User: The target is a dUTPase from Bacillota: MNLKNLFVMQEKLDEYIINQHNLQDKPLLPQKLLALQVEIAELANETRCFKYWSTKGPSSKDVILEEYVDCLHFILTIGLEKNYTDISLTIPDVSLQADITDKFTNLYIDVNDFIICPSKDHYQTLFEDFLLLGKYLNFTDEDIEKGYHKKNFINHQRQVIGY

The starting design is a 92-residue minibinder: QIRRLRTHVQRVRAYPNPDGSVTFRAEDGSRTLYLPSAEEFRRLVLEGPLRYPAPATIDDGSPVLVTSATLYREFPEEGYAEARIRYLRWED

Predicted structure:
């Protein structure tokens, strides 16, 4: 996955939003972190992994990928705000079945760790565990990159028309 | 002076020891942690967060709680595994 390109694309969108809304001097980290937490919940809802009372299966792969990419957008803009863009991520070998509910719980722990201590190490851990979740959801790097490119374009269009 | 409970993430080499313990050596050389049971390490890797933390000690003798572990890869010929641990420590 080309992280440098993802950060460049996100930075361009962020600059456009900042200029359109006159946010040049406004710290936005609390808003971005709350937004990330909301998007993680929306992703979990589409997987339905925690719904032990239901027999309904998860949403389609495309619907789940869209929510996954929404999370990725906020992870990237958080990294840009902290200037944590020169990072090295190591993704564990996926050799065991995993409880997806545990992976979501772990991701919320990572967000909380970053809120309490916004270090580069905690940011890298959050991003690594997010990418690991993507592997457990059966997304390739190409799936994620194509989904991000599509969503980034839509987000630019919404800024141009004011929505 | 206020003491705080801090969470730490650390990339480590995990060395299983003959007595059944595990030594975690930080990849950056900053720290060593001693986990008394390799079964606790395996449990942390397999069972995910919010199970039972594993008591450990750091190289200055201070107690810590290892709350999770992520296994990256194993190097059996070299006698270690690459992992990341999450642990809690009281700090000044």
């Amino acid at each position: 996955m080309n992280l440098k390109n993802l950060f460049v694309m996100q930075e361009k969108l962020d600059e456009y939003i900042i200029n359109q809304h006159n946010l040049q001097d406004k710290p936005l980290l609390p808003q971005k972190l709350l937004a990330l937490q909301v998007e993680i919940a929306e992703l979990a809802n589409e997987t339905r992994c925690f719904k032990y009372w239901s027999t309904k299966g998860p949403s389609s792969k495309d619907v789940i990928l869209e929510e996954y990419v929404d999370c990725l957008h906020f992870i990237l803009t958080i990294g840009l705000e902290k200037n944590y863009t020169d990072i090295s991520l190591t993704i564990p070998d996926v050799s065991l079945q995993a409880d997806i509910t545990d992976k979501f719980t772990n991701l919320y722990i990572d967000v909380n760790d970053f809120i309490i201590c916004p270090s580069k190490d905690h940011y890298q851990t959050l991003f690594e565990d997010f990418l690991l979740l993507g592997k457990y959801l059966n997304f390739t790097d190409e799936d994620i990159e194509k989904g991000y490119h599509k969503k980034n374009f839509i987000n630019h269009q919404r800024q141009v028309i004011g929505y | 002076q206020i003491r705080r409970l801090r969470t730490h993430v650390q990339r480590v080499r995990a060395y299983p020891n003959p007595d059944g313990s595990v030594t975690f050596r930080a990849e950056d050389g900053s720290r060593t942690l001693y986990l008394p049971s390799a079964e606790e390490f395996r449990r942390l890797v397999l069972e995910g967060p919010l199970r039972y933390p594993a008591p450990a000690t750091i190289d200055d003798g201070s107690p810590v709680l290892v709350t999770s572990a992520t296994l990256y890869r194993e190097f059996p010929e070299e006698g270690y595994a690459e992992a990341r641990i999450r642990y809690l420590r009281w700090e000044d």

How does it sit?

Expert: The structures and effects described here are all computed, and no experiment confirms them. The binder lays three strands against the target's helices and a neighboring loop. On strand 1, Thr7 touches target Asp113, Val9 rests on Asp121, His122 and Thr125, and Arg11 hydrogen-bonds to Thr90. On strand 5, Tyr72 lies against target Thr90 and Pro92, pairs backbones with Asp93 and hydrogen-bonds to Glu128. On strand 6, Arg84 forms salt bridges with target Glu128 and Asp129, and Arg86 with Asp110 and Asp113. Binder loop residues Pro49 and Leu50 lean on the helix around target Thr105.

User: What does the first round, Leu50→Trp/Leu71→Phe, do?

Expert: It is predicted to destabilize the complex, so the start remains the current lead. Leu50 rests on target Thr105, and Leu71 grazes Pro92. Larger rings may fit poorly there, but the variant has no reliable placement to inspect.

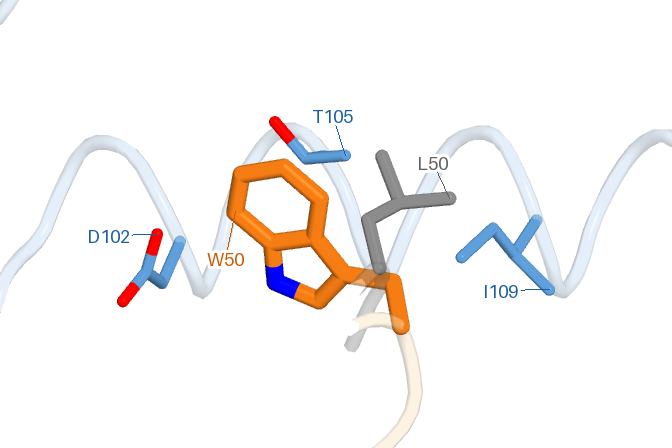
Leu50→Trp near Asp102, Thr105 and Ile109, with the old side chain gray, the new one orange and target residues blue. Each close-up shows one of several predicted models, with close polar atoms joined by dashes; only those that persist from model to model count as bonds in the text.

User: And Arg11→Phe/Arg84→Ser?

Expert: Strong destabilization is predicted, with no dependable pose. Neither replacement is charged, and serine is too short to stand in for Arg84 against target Glu128 and Asp129.

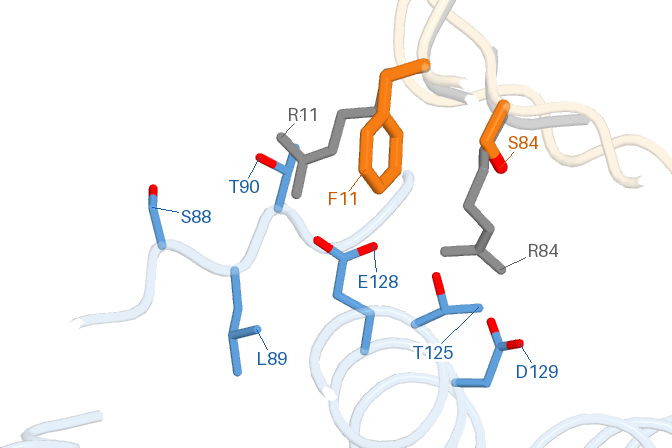
Arg11→Phe/Arg84→Ser overlaid on the earlier pose, near target Thr90, Glu128 and Asp129.

User: What about Thr7→Val/Arg11→Lys?

Expert: This pair is predicted to stabilize the complex and becomes the current lead. Val7 still touches target Asp113, and adds packing and a backbone hydrogen bond with His122. Lys11 keeps the bond to Thr90 and gains a salt bridge with Glu128. Either could account for the gain.

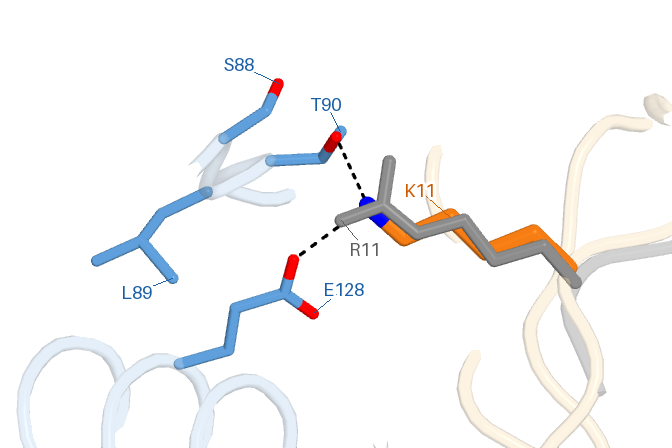
Arg11→Lys beside target Thr90 and Glu128.

User: Next is Val7→Ile/Val9→Gly/Lys11→Ile/Arg73→Lys.

Expert: The complex is predicted to be much less stable, and its arrangement is uncertain. Glycine has no side chain to fill Val9's place against the target helix, and isoleucine cannot form Lys11's salt bridge. Both are plausible costs.

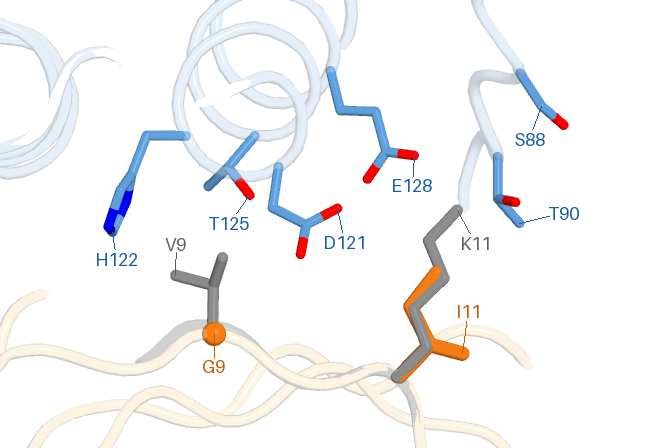
Lys11→Ile and Val9→Gly on the earlier pose, with target Thr90, His122, Thr125 and Glu128.

User: How does Pro49→Glu/Arg86→Tyr fare?

Expert: It is predicted to destabilize the complex sharply, leaving no trustworthy pose. Glutamate puts a negative charge where Pro49 meets target Asp102, while tyrosine removes the positive charge paired with Asp113. Both probably suit this acidic surface poorly.

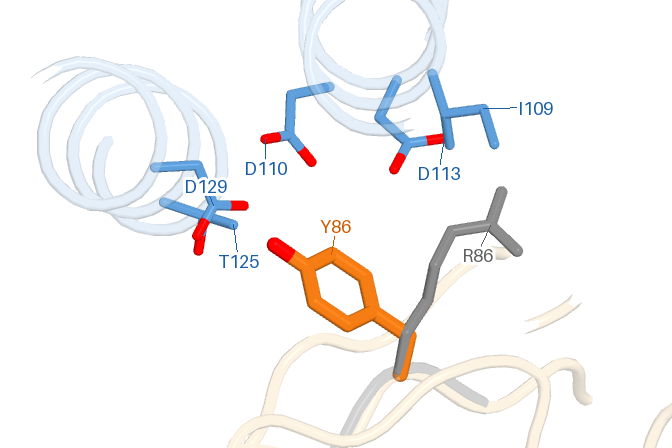
Arg86→Tyr superimposed on the earlier pose, near target Ile109, Asp110 and Asp113.

User: And Tyr72→Leu/Arg84→His?

Expert: A large loss of stability is predicted, without a clear placement. Leucine lacks the flat ring that covers target Thr90 and Pro92. Histidine, shorter than arginine and mostly neutral, is an unlikely partner for Glu128 and Asp129.

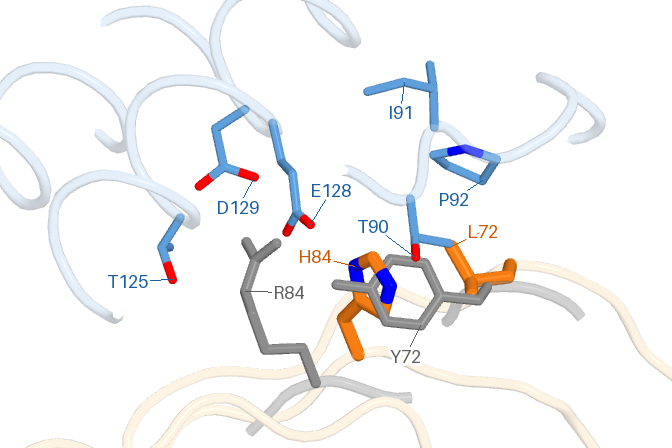
Tyr72→Leu/Arg84→His with target Thr90, Pro92, Glu128 and Asp129.

User: What follows from Val7→Lys/Glu47→Asp/Pro49→Phe/Leu71→Ile?

Expert: Together they are predicted to destabilize the complex greatly. Glu47 and Leu71 only brush the target, so crowding at the closer contacts, Val7 and Pro49, is one possibility. No pose is firm enough to check.

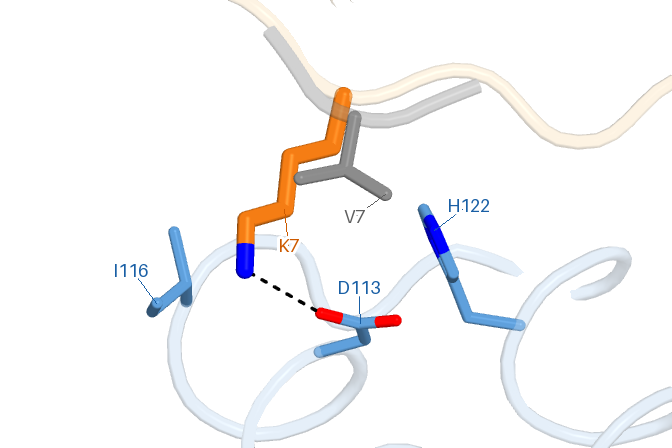
Val7→Lys near target Asp113, Ile116 and His122.

User: What about Lys11→Tyr/Tyr72→Asn?

Expert: The prediction is a far less stable complex with no settled pose. Both original residues contact target Thr90 and Glu128, so losing the charge of one and the ring of the other may undermine the same patch.

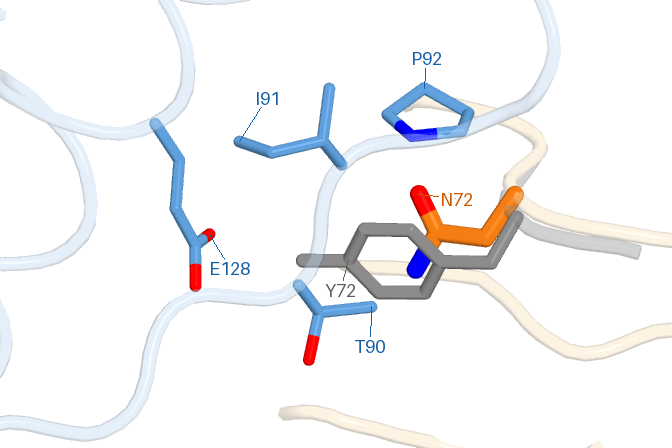
Tyr72→Asn beside target Thr90, Pro92 and Glu128.

User: And Arg73→Trp/Arg84→Tyr?

Expert: These are predicted to destabilize the complex severely, and the binder's position is unresolved. Arg73 only skims the target loop, which makes Arg84 the likelier cause: tyrosine cannot reproduce its two salt bridges.

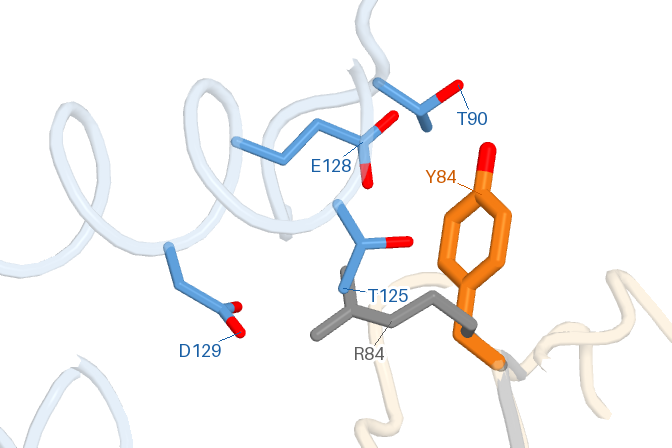
Arg84→Tyr laid onto the earlier pose, near target Thr125, Glu128 and Asp129.

User: How about Lys11→Arg/Phe24→Leu/Gly48→Ser/Tyr72→Leu?

Expert: Predicted stability falls steeply, with no reliable pose. Arg11 is compatible with the starting interface, so suspicion falls on losing the ring at 72. However, Phe24 and Gly48, which make little or no target contact, could matter to the binder's fold.

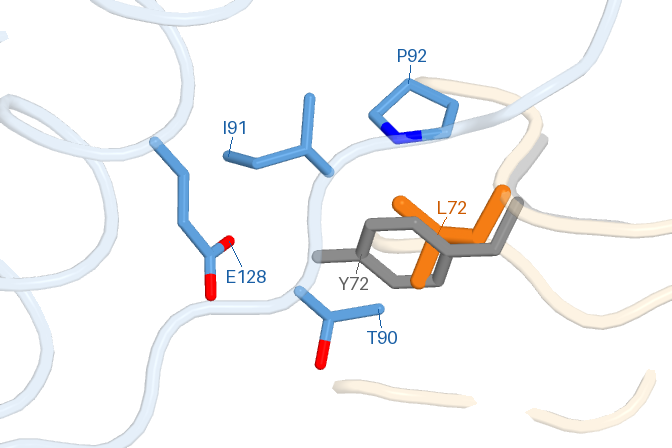
Tyr72→Leu with target Thr90, Ile91, Pro92 and Glu128.

User: What does Ser68→Arg/Tyr72→Phe do?

Expert: It is predicted to stabilize the complex, and it takes over as the current lead. Ser68, on strand 5, has no lasting contact, whereas Arg68 packs against and hydrogen-bonds to target Asn106 and forms salt bridges with Asp110 and Asp129. Phe72 keeps the loop packing and backbone pairing. The new charge pairs probably outweigh losing tyrosine's bond to Glu128 and a contact between binder Leu50 and target Ile109.

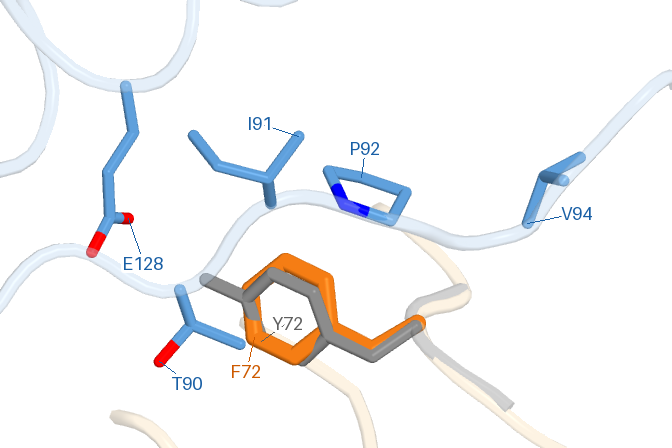
Tyr72→Phe near target Thr90, Pro92, Val94 and Glu128.

User: Next is Val9→Phe/Arg68→Asn.

Expert: This is predicted to destabilize the complex heavily. Asn68 still hydrogen-bonds to target Asn106 but loses both salt bridges, a likely cost. The bulkier Phe9 trades Asp121 for Asp113, and binder Pro49 and Arg86 lose their packing on Asp102 and Ile109, respectively.

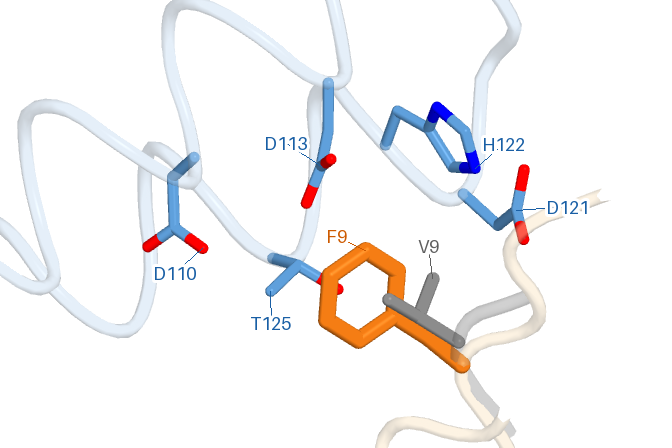
Val9→Phe among target Asp113, Asp121, His122 and Thr125.

User: And Glu47→Leu/Phe72→His?

Expert: The complex is predicted to lose stability. Position 47 makes no sustained contact either way. His72 still touches target Thr90 and Pro92, but its backbone pairing with Asp93 disappears, as does a salt bridge between binder Arg73 and that aspartate. A smaller, more polar ring may hold the loop less well.

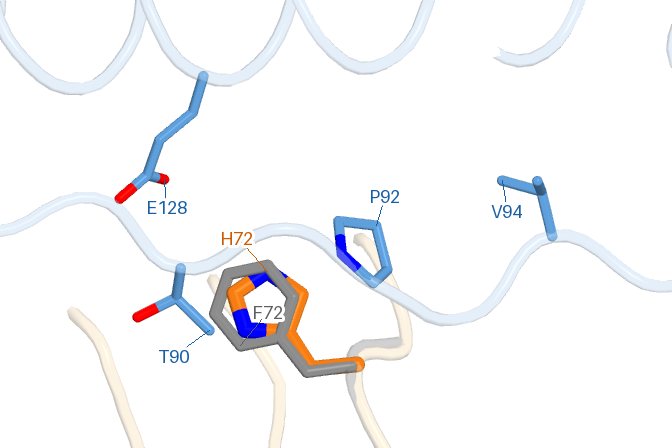
Phe72→His beside target Thr90, Pro92 and Val94.

User: What about Arg6→Tyr/Val7→Ile/Thr70→Val/Arg86→Tyr?

Expert: Major destabilization is predicted. Positions 6 and 70 contribute little contact, and Ile7 adds packing on target Ile116 and His122. Tyr86 bonds to Asp110 and touches Thr125, but gives up Ile109 and the Asp113 salt bridge. Binder Arg68 shifts to those two, losing its bridge to Asp129. This reshuffling of charges may explain the drop.

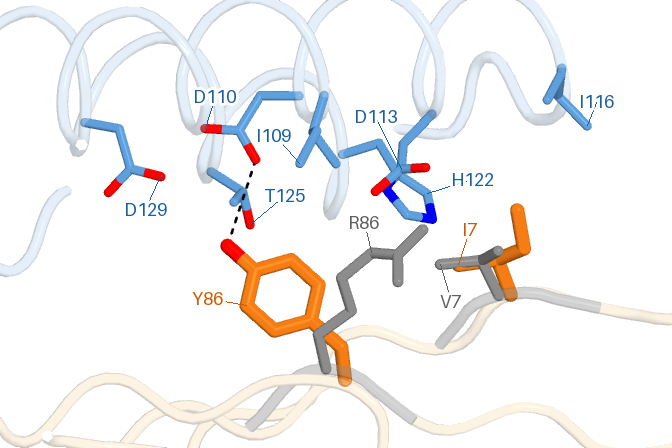
Val7→Ile and Arg86→Tyr with target Asp110, Asp113, Ile116 and His122.

User: And Arg6→Met/Val9→Ile/Lys11→Leu/Arg84→Gln?

Expert: They are predicted to destabilize the complex substantially, with no credible pose. Three positive charges go, including both that pair with target Glu128, which probably matters more than enlarging Val9.

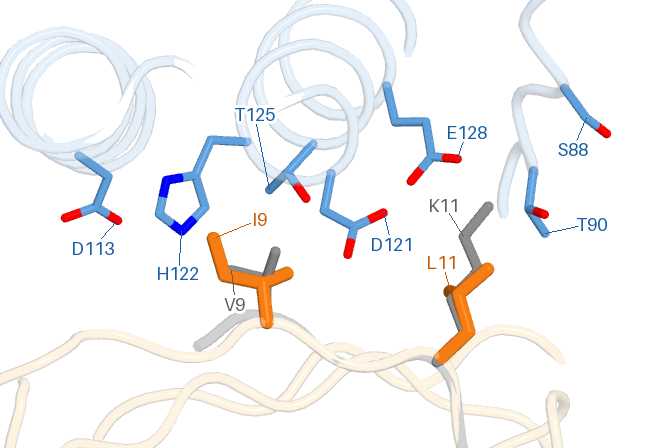
Lys11→Leu and Val9→Ile overlaid on the earlier pose, near target Thr90, His122, Thr125 and Glu128.

User: How does Glu27→Leu/Tyr34→Asp/Val66→Ile/Tyr87→Phe fare?

Expert: The set is predicted to stabilize the complex and becomes the current lead. None of these positions holds a target contact before or after, and binder Pro49 loses its packing on Asp102, so the contacts do not explain the gain.

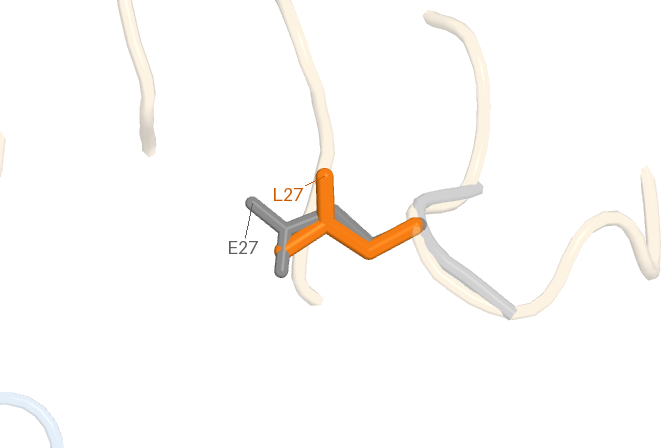
Glu27→Leu, with no target residue close enough to show.

User: And Arg68→Leu/Arg73→Ile?

Expert: A much less stable complex is predicted, with no dependable placement. These hydrocarbon side chains cannot replace Arg68's polar bonds to target Asn106, Asp110 and Asp129, or Arg73's salt bridge with Asp93.

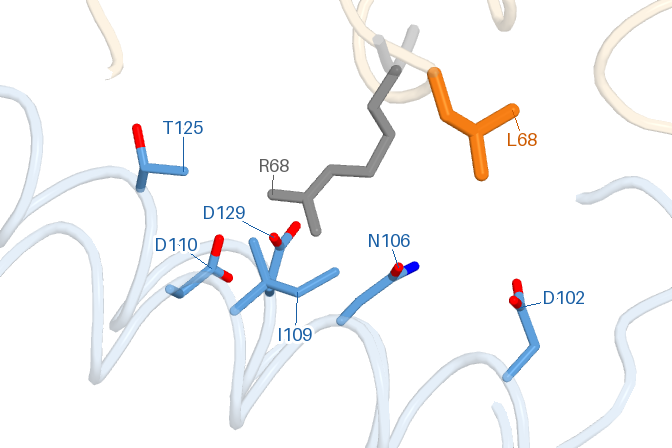
Arg68→Leu on the earlier pose, near target Asn106, Asp110 and Asp129.

User: Which design comes out best?

Expert: The one carrying Thr7→Val/Arg11→Lys, Ser68→Arg/Tyr72→Phe and Glu27→Leu/Tyr34→Asp/Val66→Ile/Tyr87→Phe: QIRRLRVHVQKVRAYPNPDGSVTFRALDGSRTLDLPSAEEFRRLVLEGPLRYPAPATIDDGSPVLITRATLFREFPEEGYAEARIRFLRWED

Its complex is predicted to be far more stable than the starting one, with a confidently modelled interface.

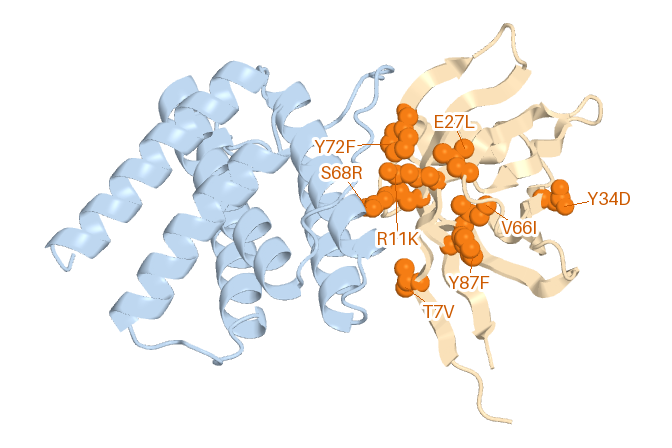
The final complex, with the target pale blue, the binder pale orange and side chains that differ from the start as orange spheres.

User: So what does this target want from a binder?

Expert: The predictions favor long, positive side chains facing its acidic residues: binder Arg68 toward Asp110 and Asp129, Arg84 toward Glu128 and Asp129, Arg86 toward Asp113, Lys11 toward Glu128, and Arg73 toward Asp93.

They also favor a six-membered aromatic ring at binder position 72, covering target Thr90 and Pro92 while the backbone pairs with Asp93 and Val94. Tyrosine's hydroxyl appears dispensable. Beside it, binder Leu71 packs on Val94. Compact valines suit binder positions 7 and 9, the first bonding through its backbone to target His122 and the second resting on Asp121, His122 and Thr125.

The predictions argue against neutralizing those charges, putting leucine, asparagine or histidine at 72, or changing the size of Val9. Every round combines replacements, so each preference for a single position remains an inference.